# Mutating a minibinder against a bacterial pyrophosphokinase

A proline in a surface helix marks the middle of this site, with hydrophobic side chains beside it and charged residues around the rim. It belongs to the target, 2-amino-4-hydroxy-6-hydroxymethyldihydropteridine pyrophosphokinase from Spirochaetota, an enzyme of folate synthesis. However plausible, all structures and binding effects described here are computed, not measured.

Target sequence: MSSRGMSIVWLGLGTNIGDRLSHIESAIERLIPVLENISRAGLYETAPRDFLDQADFLNTVVRGETDLSPLELLYVLHEVESKGGRDRAKLPGTPLKGPRTIDIDILLYDNICSTFTGDDGGSLTIPHISMHQRLFVLKPLLDLDSEMKDPTDGVLWRYKASQIGDQRVKLYKR

Starting binder sequence: MEFERIFNRIKQALSFGKSEEQIREAFREALFVFRLRASRRGAPEITDEDFERMLDEALEELSR

Predicted complex (target, then binder):
Amino acid sequence: MSSRGMSIVWLGLGTNIGDRLSHIESAIERLIPVLENISRAGLYETAPRDFLDQADFLNTVVRGETDLSPLELLYVLHEVESKGGRDRAKLPGTPLKGPRTIDIDILLYDNICSTFTGDDGGSLTIPHISMHQRLFVLKPLLDLDSEMKDPTDGVLWRYKASQIGDQRVKLYKR
Amino acid sequence: MEFERIFNRIKQALSFGKSEEQIREAFREALFVFRLRASRRGAPEITDEDFERMLDEALEELSR
Repeated sequence: MSSRGMSIVWLGLGTNIGDRLSHIESAIERLIPVLENISRAGLYETAPRDFLDQADFLNTVVRGETDLSPLELLYVLHEVESKGGRDRAKLPGTPLKGPRTIDIDILLYDNICSTFTGDDGGSLTIPHISMHQRLFVLKPLLDLDSEMKDPTDGVLWRYKASQIGDQRVKLYKR
Repeated sequence: MEFERIFNRIKQALSFGKSEEQIREAFREALFVFRLRASRRGAPEITDEDFERMLDEALEELSR
């Protein structure tokens, strides 16, 4: 339970473009002004799929505490994602709206289960709608707290992770 | 925007080994979010001068 007007949030970070570690570190730096007590899980890499060669994703989870509401936090995360793209777009000949260098998802926000609609019509669902099926989320999440339960049904996230087949997710770096 | 929270977050950044320059840059990038939040809540506008003074005060105190 947050006791100082602070909520505990869990963010999924991922990138598959360029200097992946640098993109994750830069994203966390941009979050320092809005998060306290930041903890980062290990970094996980998803191996390429056999028939569609995409660059390997590097993923992690960040836990922190914030006084921002879910929609205020979402706004900040969108700005962090956009800043990464804008920094790339400063290069000569680069399109202004180039691909994002970082993806950031709100996974959990305290123990709430809700859907929020922003002023721009975008929606935010917490817990993240797909995290229960994604080892690249659940493995780093469980690094930070192996006893966490899904607030929608009270089931341990580690049990849900154990029910997922091989997704080629391996620890890249602590 | 509460000084105590800004102070704690600067302290956190220093513990991560960030320089004062890196900290100032991160907080300046976030200033526009702090302003938007203040506006939505009917709080007074955060001036550049007050914001920079707050950063200066926190960094000075944490350097002692």

The 64-residue binder meets the surface around target Pro33 with its first two helices and the loop between them. Each round mutates the working design, meaning the best binder so far.

## Round 1. Position 9

Predicted engagement of the target is essentially unchanged with tryptophan in place of Arg9. In the first helix, arginine forms salt bridges with target Glu36 and Asp67 and a hydrogen bond to the Pro33 backbone. Tryptophan loses the bridges but still lies against target Pro33 and Glu36, and it bonds to the Leu35 backbone, which may compensate. Arg9 stays.

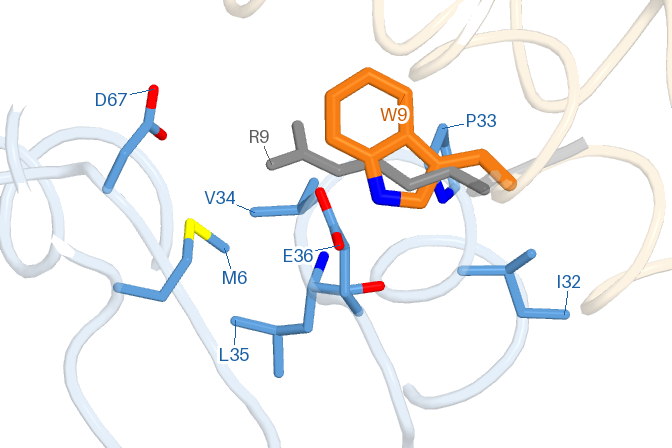
Tryptophan (orange) in place of Arg9 (gray), with target residues including Pro33, Leu35, Glu36 and Asp67 in blue. Only one of the repeated predictions is pictured each time, with dashes for its possible hydrogen bonds; only those that persist from model to model count as bonds in the text.

## Round 2. Position 30

Should glutamate be put in place of Ala30, recognition of the target is expected to deteriorate sharply. This second-helix alanine rests on target Pro33, and the variant cannot be placed reliably on the target. A larger, charged group probably fits poorly in so close a nonpolar contact. Alanine is retained.

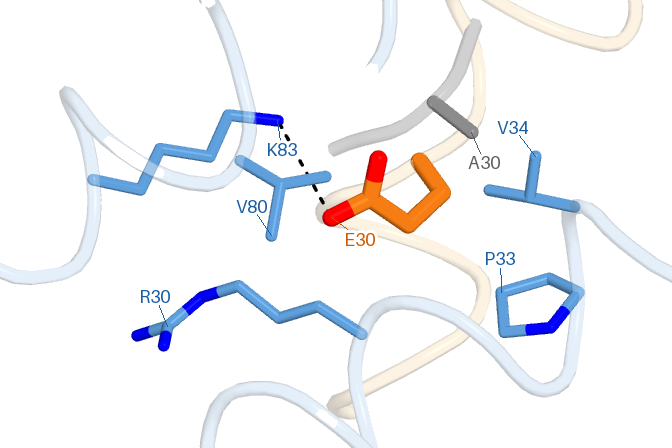
Glutamate in place of Ala30, with target Arg30, Pro33, Val34, Val80 and Lys83.

## Round 3. Position 26

Per the model, tyrosine in place of Ala26 probably boosts affinity greatly. Alanine touches target Pro33 from the second helix, whereas tyrosine reaches target Glu29, lying against it and forming a hydrogen bond. The pairing of a broad ring with a hydroxyl donor plausibly explains the gain. Binder Gln12 also acquires a bond to the target Ile32 backbone. This variant becomes the working design.

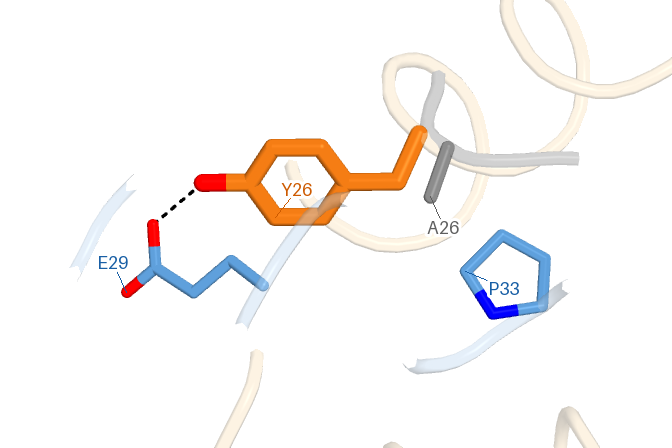
Tyrosine in place of Ala26, with target Glu29 and Pro33.

## Round 4. Positions 34 and 36

With tyrosine in place of Phe34 and glutamate in place of Leu36, the modelled association seems to deteriorate. In the second helix, Tyr34 trades packing against target Pro33 for a hydrogen bond to its backbone, while Glu36 loses leucine's contact with target Glu72. Reduced nonpolar contact or an acid near an acidic patch could be responsible. Neither mutation is kept.

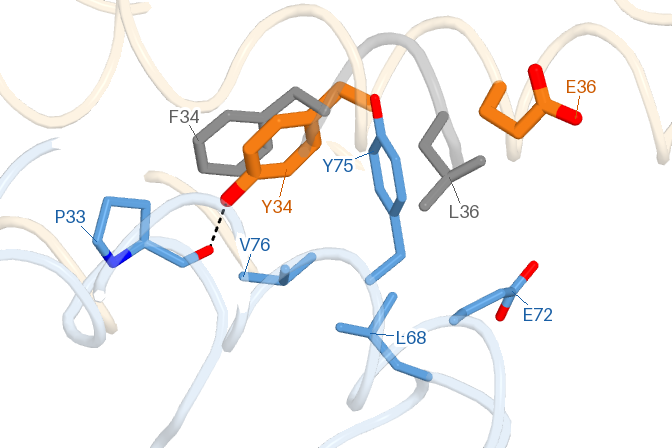
Tyrosine in place of Phe34 and glutamate in place of Leu36, with target Pro33, Leu68, Glu72, Tyr75 and Val76.

## Round 5. Position 1

Predicted engagement wanes with serine in place of Met1. Neither terminal residue makes lasting contact with the target. A hydrogen bond to the target Val34 backbone passes from binder Arg9 to binder Arg37, but the contacts do not clearly explain the decline. Met1 stays.

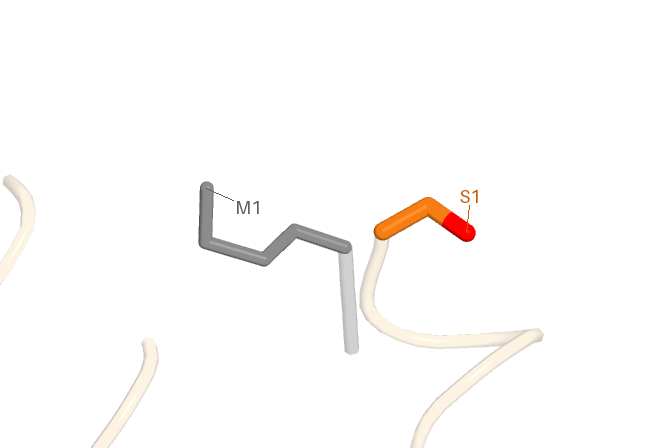
Serine in place of Met1, with no target residue near enough to show.

## Round 6. Positions 5 and 30

Should leucine stand in place of Arg5 and tryptophan in place of Ala30, recognition is predicted to deteriorate greatly. Leucine removes first-helix salt bridges to target Glu36 and Asp67. Tryptophan reaches beyond target Pro33 to Val34, Val76, Glu79 and Val80, but binder Phe32 and Val33 lose contact with target Val76. The large ring may displace its neighbours, although the lost bridges could also matter. The pair is discarded.

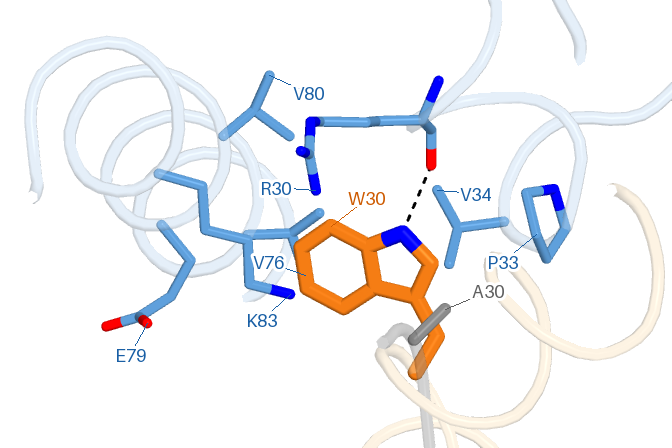
Tryptophan in place of Ala30, with target residues including Pro33, Val34, Val76, Glu79 and Val80.

## Round 7. Position 22

Per the model, glutamate in place of Gln22 probably leaves affinity about the same. Neither side chain engages the target from this second-helix position, so the added charge presumably has no partner there. The working design is unchanged.

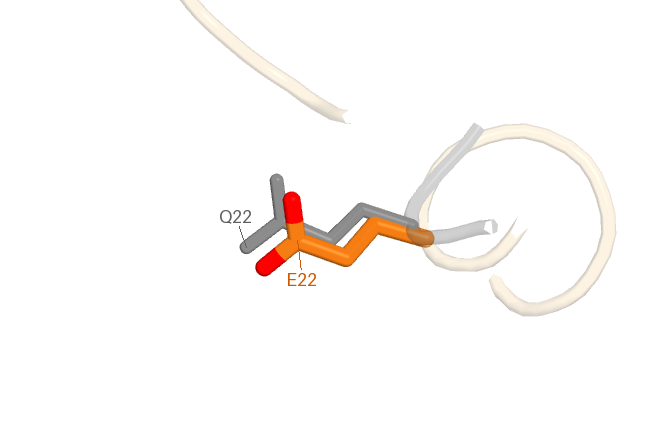
Glutamate in place of Gln22, with no target residue close enough to draw.

## Round 8. Positions 25 and 27

With aspartate in place of Glu25 and tryptophan in place of Phe27, the computed association seems to deteriorate severely. Both lie in the second helix, where neither acid at position 25 holds the target. Tryptophan keeps phenylalanine's contact with target Pro33 and adds Ile32, but binder Gln12 loses its bonds to the target backbone at Ile32 and Ile38. Crowding by the larger ring is plausible, though it is not tested alone. Both mutations are dropped.

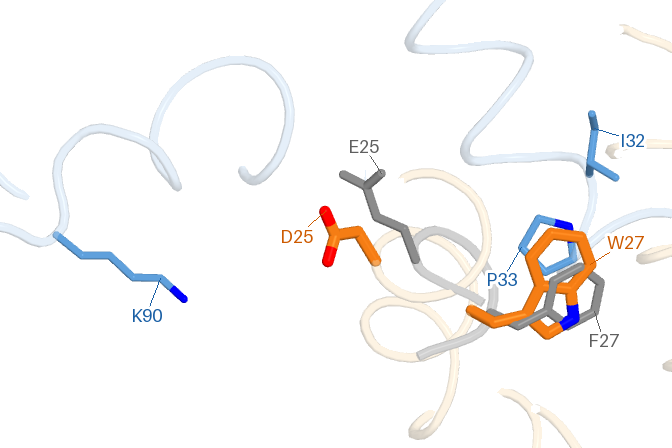
Aspartate in place of Glu25 and tryptophan in place of Phe27, with target Ile32, Pro33 and Lys90.

## Round 9. Positions 12 and 26

Predicted engagement wanes steeply with arginine in place of Gln12 and glycine in place of Tyr26. From the first helix, glutamine bonds to the target backbone at Ile32, Leu35, Asn37 and Ile38. Its amide both donates and accepts hydrogen bonds, whereas arginine's side chain only donates and here finds no stable partner. Glycine gives up the contact with target Glu29 and may loosen the second helix. The binder shifts, and its Phe16 leaves target Ile32 and Ile38. Either mutation could be responsible, and neither is kept.

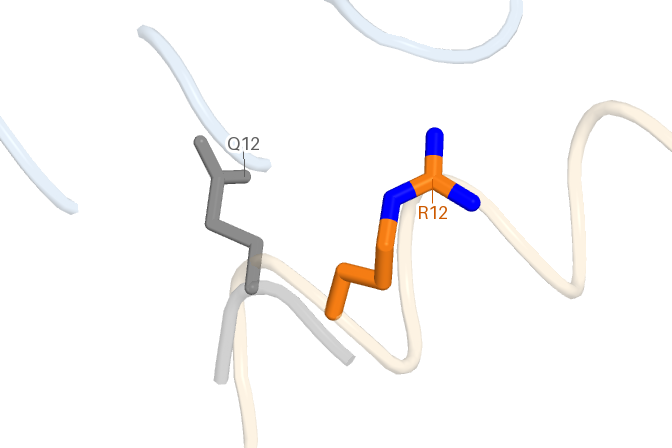
Arginine in place of Gln12, with the previous binder superimposed on the new pose and no target residue close enough to show.

## Round 10. Positions 13 and 27

Should methionine be put in place of Ala13 and leucine in place of Phe27, recognition is expected to deteriorate greatly. Ala13, in the first helix, grazes target Ile32, and Phe27 rests on target Pro33. No dependable arrangement emerges for the variant, so crowding by methionine and loss of the ring's support remain conjectures. The working design stands.

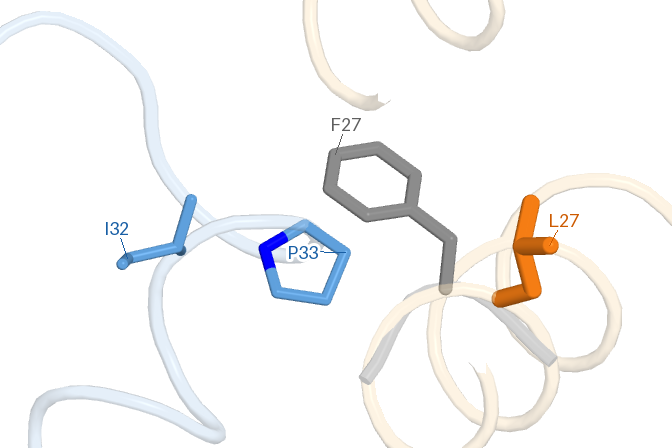
Leucine in place of Phe27, with target Ile32 and Pro33.

## Round 11. Position 25

Per the model, arginine in place of Glu25 probably has little effect on affinity. Neither residue contacts the target consistently. Tolerance of a charge reversal here suggests that tryptophan is the more damaging mutation in round 8. Glu25 stays.

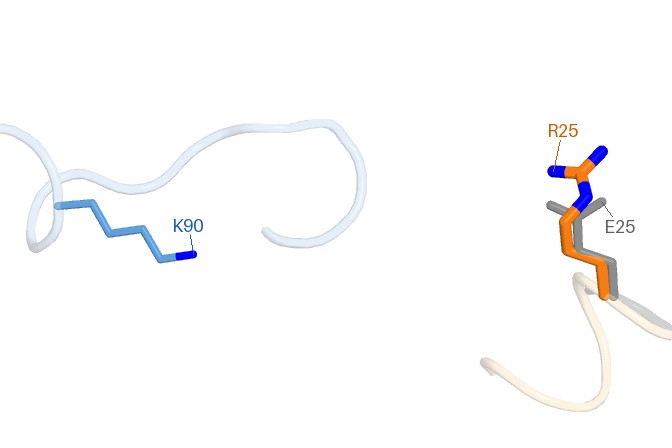
Arginine in place of Glu25, with target Lys90.

## Round 12. Position 18

With glutamate in place of Lys18, the modelled association seems to deteriorate. This loop lysine forms a salt bridge with target Glu29. Glutamate still touches that residue but brings negative charges together, so repulsion probably replaces attraction. The mutation is not adopted.

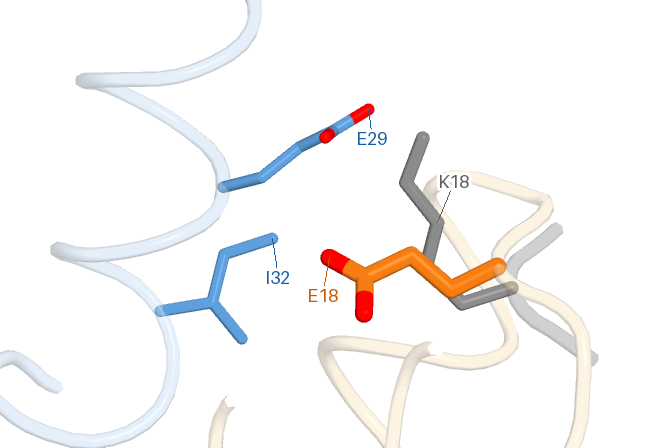
Glutamate in place of Lys18, with target Glu29 and Ile32.

## Round 13. Positions 29 and 37

Predicted engagement wanes sharply with arginine in place of binder Glu29 and lysine in place of Arg37, both in the second helix. The glutamate forms a salt bridge with target Arg30 and touches Lys83, whereas arginine merely brushes target Asp87. Lys37 preserves the bridge to target Asp67, making the loss of an acid beside basic target residues the likelier cause. Neither mutation is carried forward.

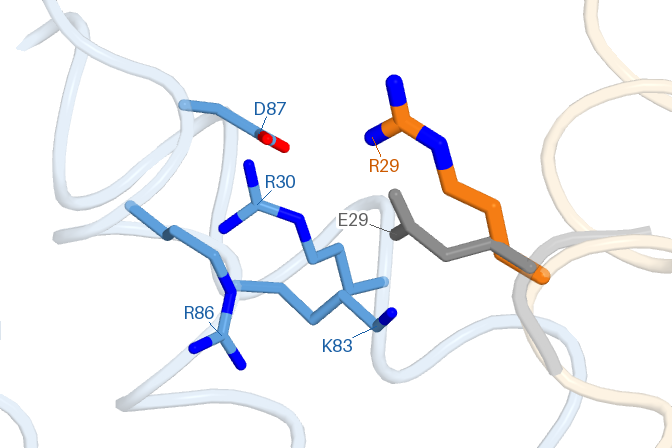
Arginine in place of binder Glu29, with target Arg30, Lys83, Arg86 and Asp87.

## Round 14. Position 33

Should alanine stand in place of Val33, recognition is predicted to continue largely unaltered. Both side chains reach target Val76 from the second helix, which suggests that a methyl group suffices. Val33 remains.

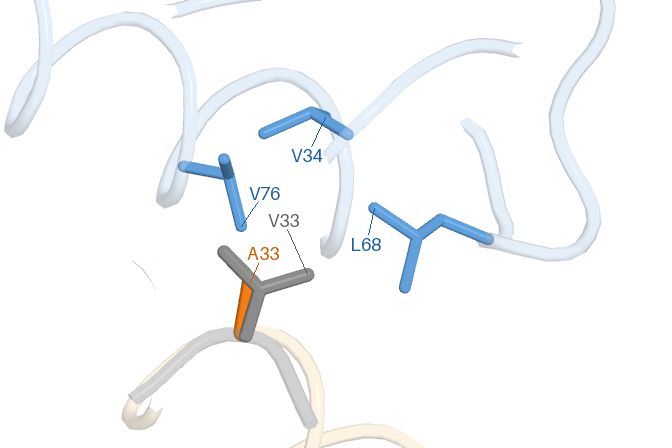
Alanine in place of Val33, with target Val34, Leu68 and Val76.

## Round 15. Position 41

Per the model, asparagine in place of Arg41 probably does little to affinity. Late in the second helix, a glancing contact with target Asp67 gives way to an equally faint one with target Ser2, so little appears to be at stake. Arg41 is retained.

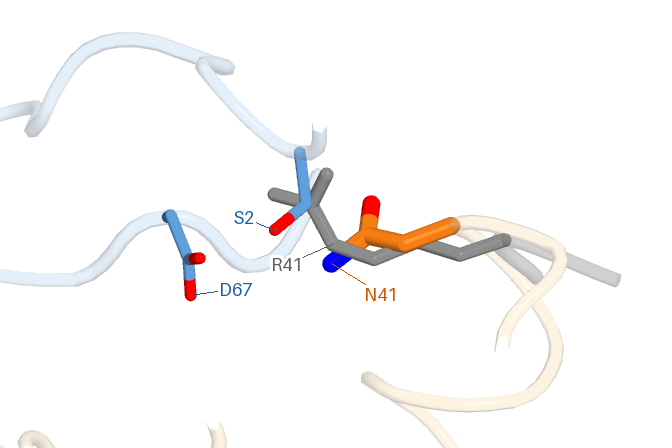
Asparagine in place of Arg41, with target Ser2 and Asp67.

## Round 16. Positions 18 and 37

With leucine in place of Lys18 and alanine in place of Arg37, the computed association seems to improve. Leucine gives up the salt bridge to target Glu29 but still rests on that residue and adds nonpolar contact with target Ile32. Alanine loses the bridge to target Asp67, which now pairs with binder Arg9, while binder Val33 gains contact with target Val34. Better packing may outweigh the lost bridges, although the credit cannot be divided. Both mutations enter the working design.

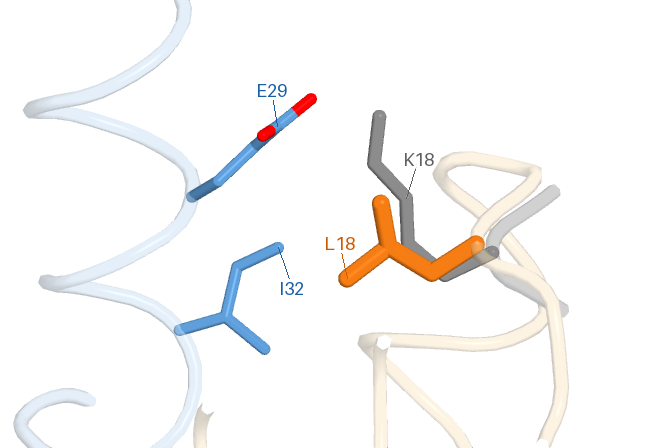
Leucine in place of Lys18, with target Glu29 and Ile32.

## Round 17. Positions 9 and 16

Predicted engagement wanes with leucine in place of Arg9 and isoleucine in place of Phe16, both in the first helix. Leucine still touches target Pro33 and Glu36 but loses arginine's salt bridges and, unlike tryptophan in round 1, offers no hydrogen bond to the target backbone. Isoleucine keeps contact with target Ile32 but loses Ile38. Either loss could contribute, and the pair is discarded.

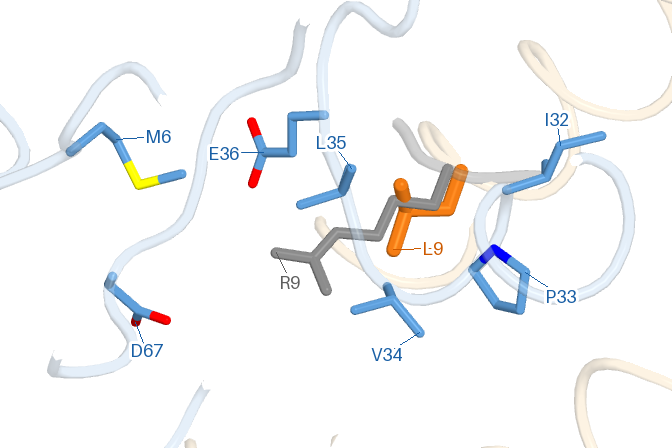
Leucine in place of Arg9, with target residues including Pro33, Val34, Glu36 and Asp67.

## The final design and what the target favors

The best design carries tyrosine in place of Ala26, leucine in place of Lys18 and alanine in place of Arg37. Its predicted binding is far better than that of the starting binder.

Final binder sequence: MEFERIFNRIKQALSFGLSEEQIREYFREALFVFRLAASRRGAPEITDEDFERMLDEALEELSR

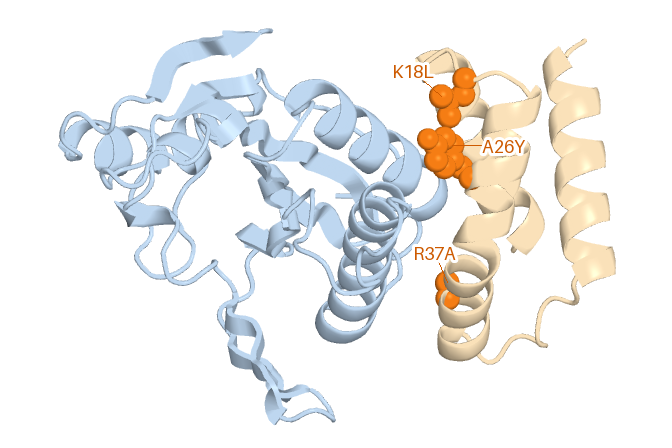
The final complex, with the target pale blue, the binder pale orange and side chains that differ from the start as orange spheres.

The predictions favor a close nonpolar fit over target Ile32, Pro33 and Ile38, supplied by binder Phe16, Leu18, Phe27, Ala30 and Phe34. Single mutations give the clearest support to a small residue at position 30 and to tyrosine at position 26, bonded to target Glu29. Evidence for the phenylalanines and leucine comes only from paired mutations.

Around this core, the predictions appear to favor an amide at binder position 12 to meet exposed target backbone, a large hydrogen-bond donor at position 9, and an acid at position 29 facing target Arg30 and Lys83. Binder positions 22, 25, 33 and 41 tolerate the single mutations tried, and position 37 can do without its charge, at least alongside Leu18.

They disfavor an acid at binder position 18 or 30 and, less certainly, an acid at 36 or extra bulk at 27 or 30, where new contacts come with the loss of those made by neighbouring side chains.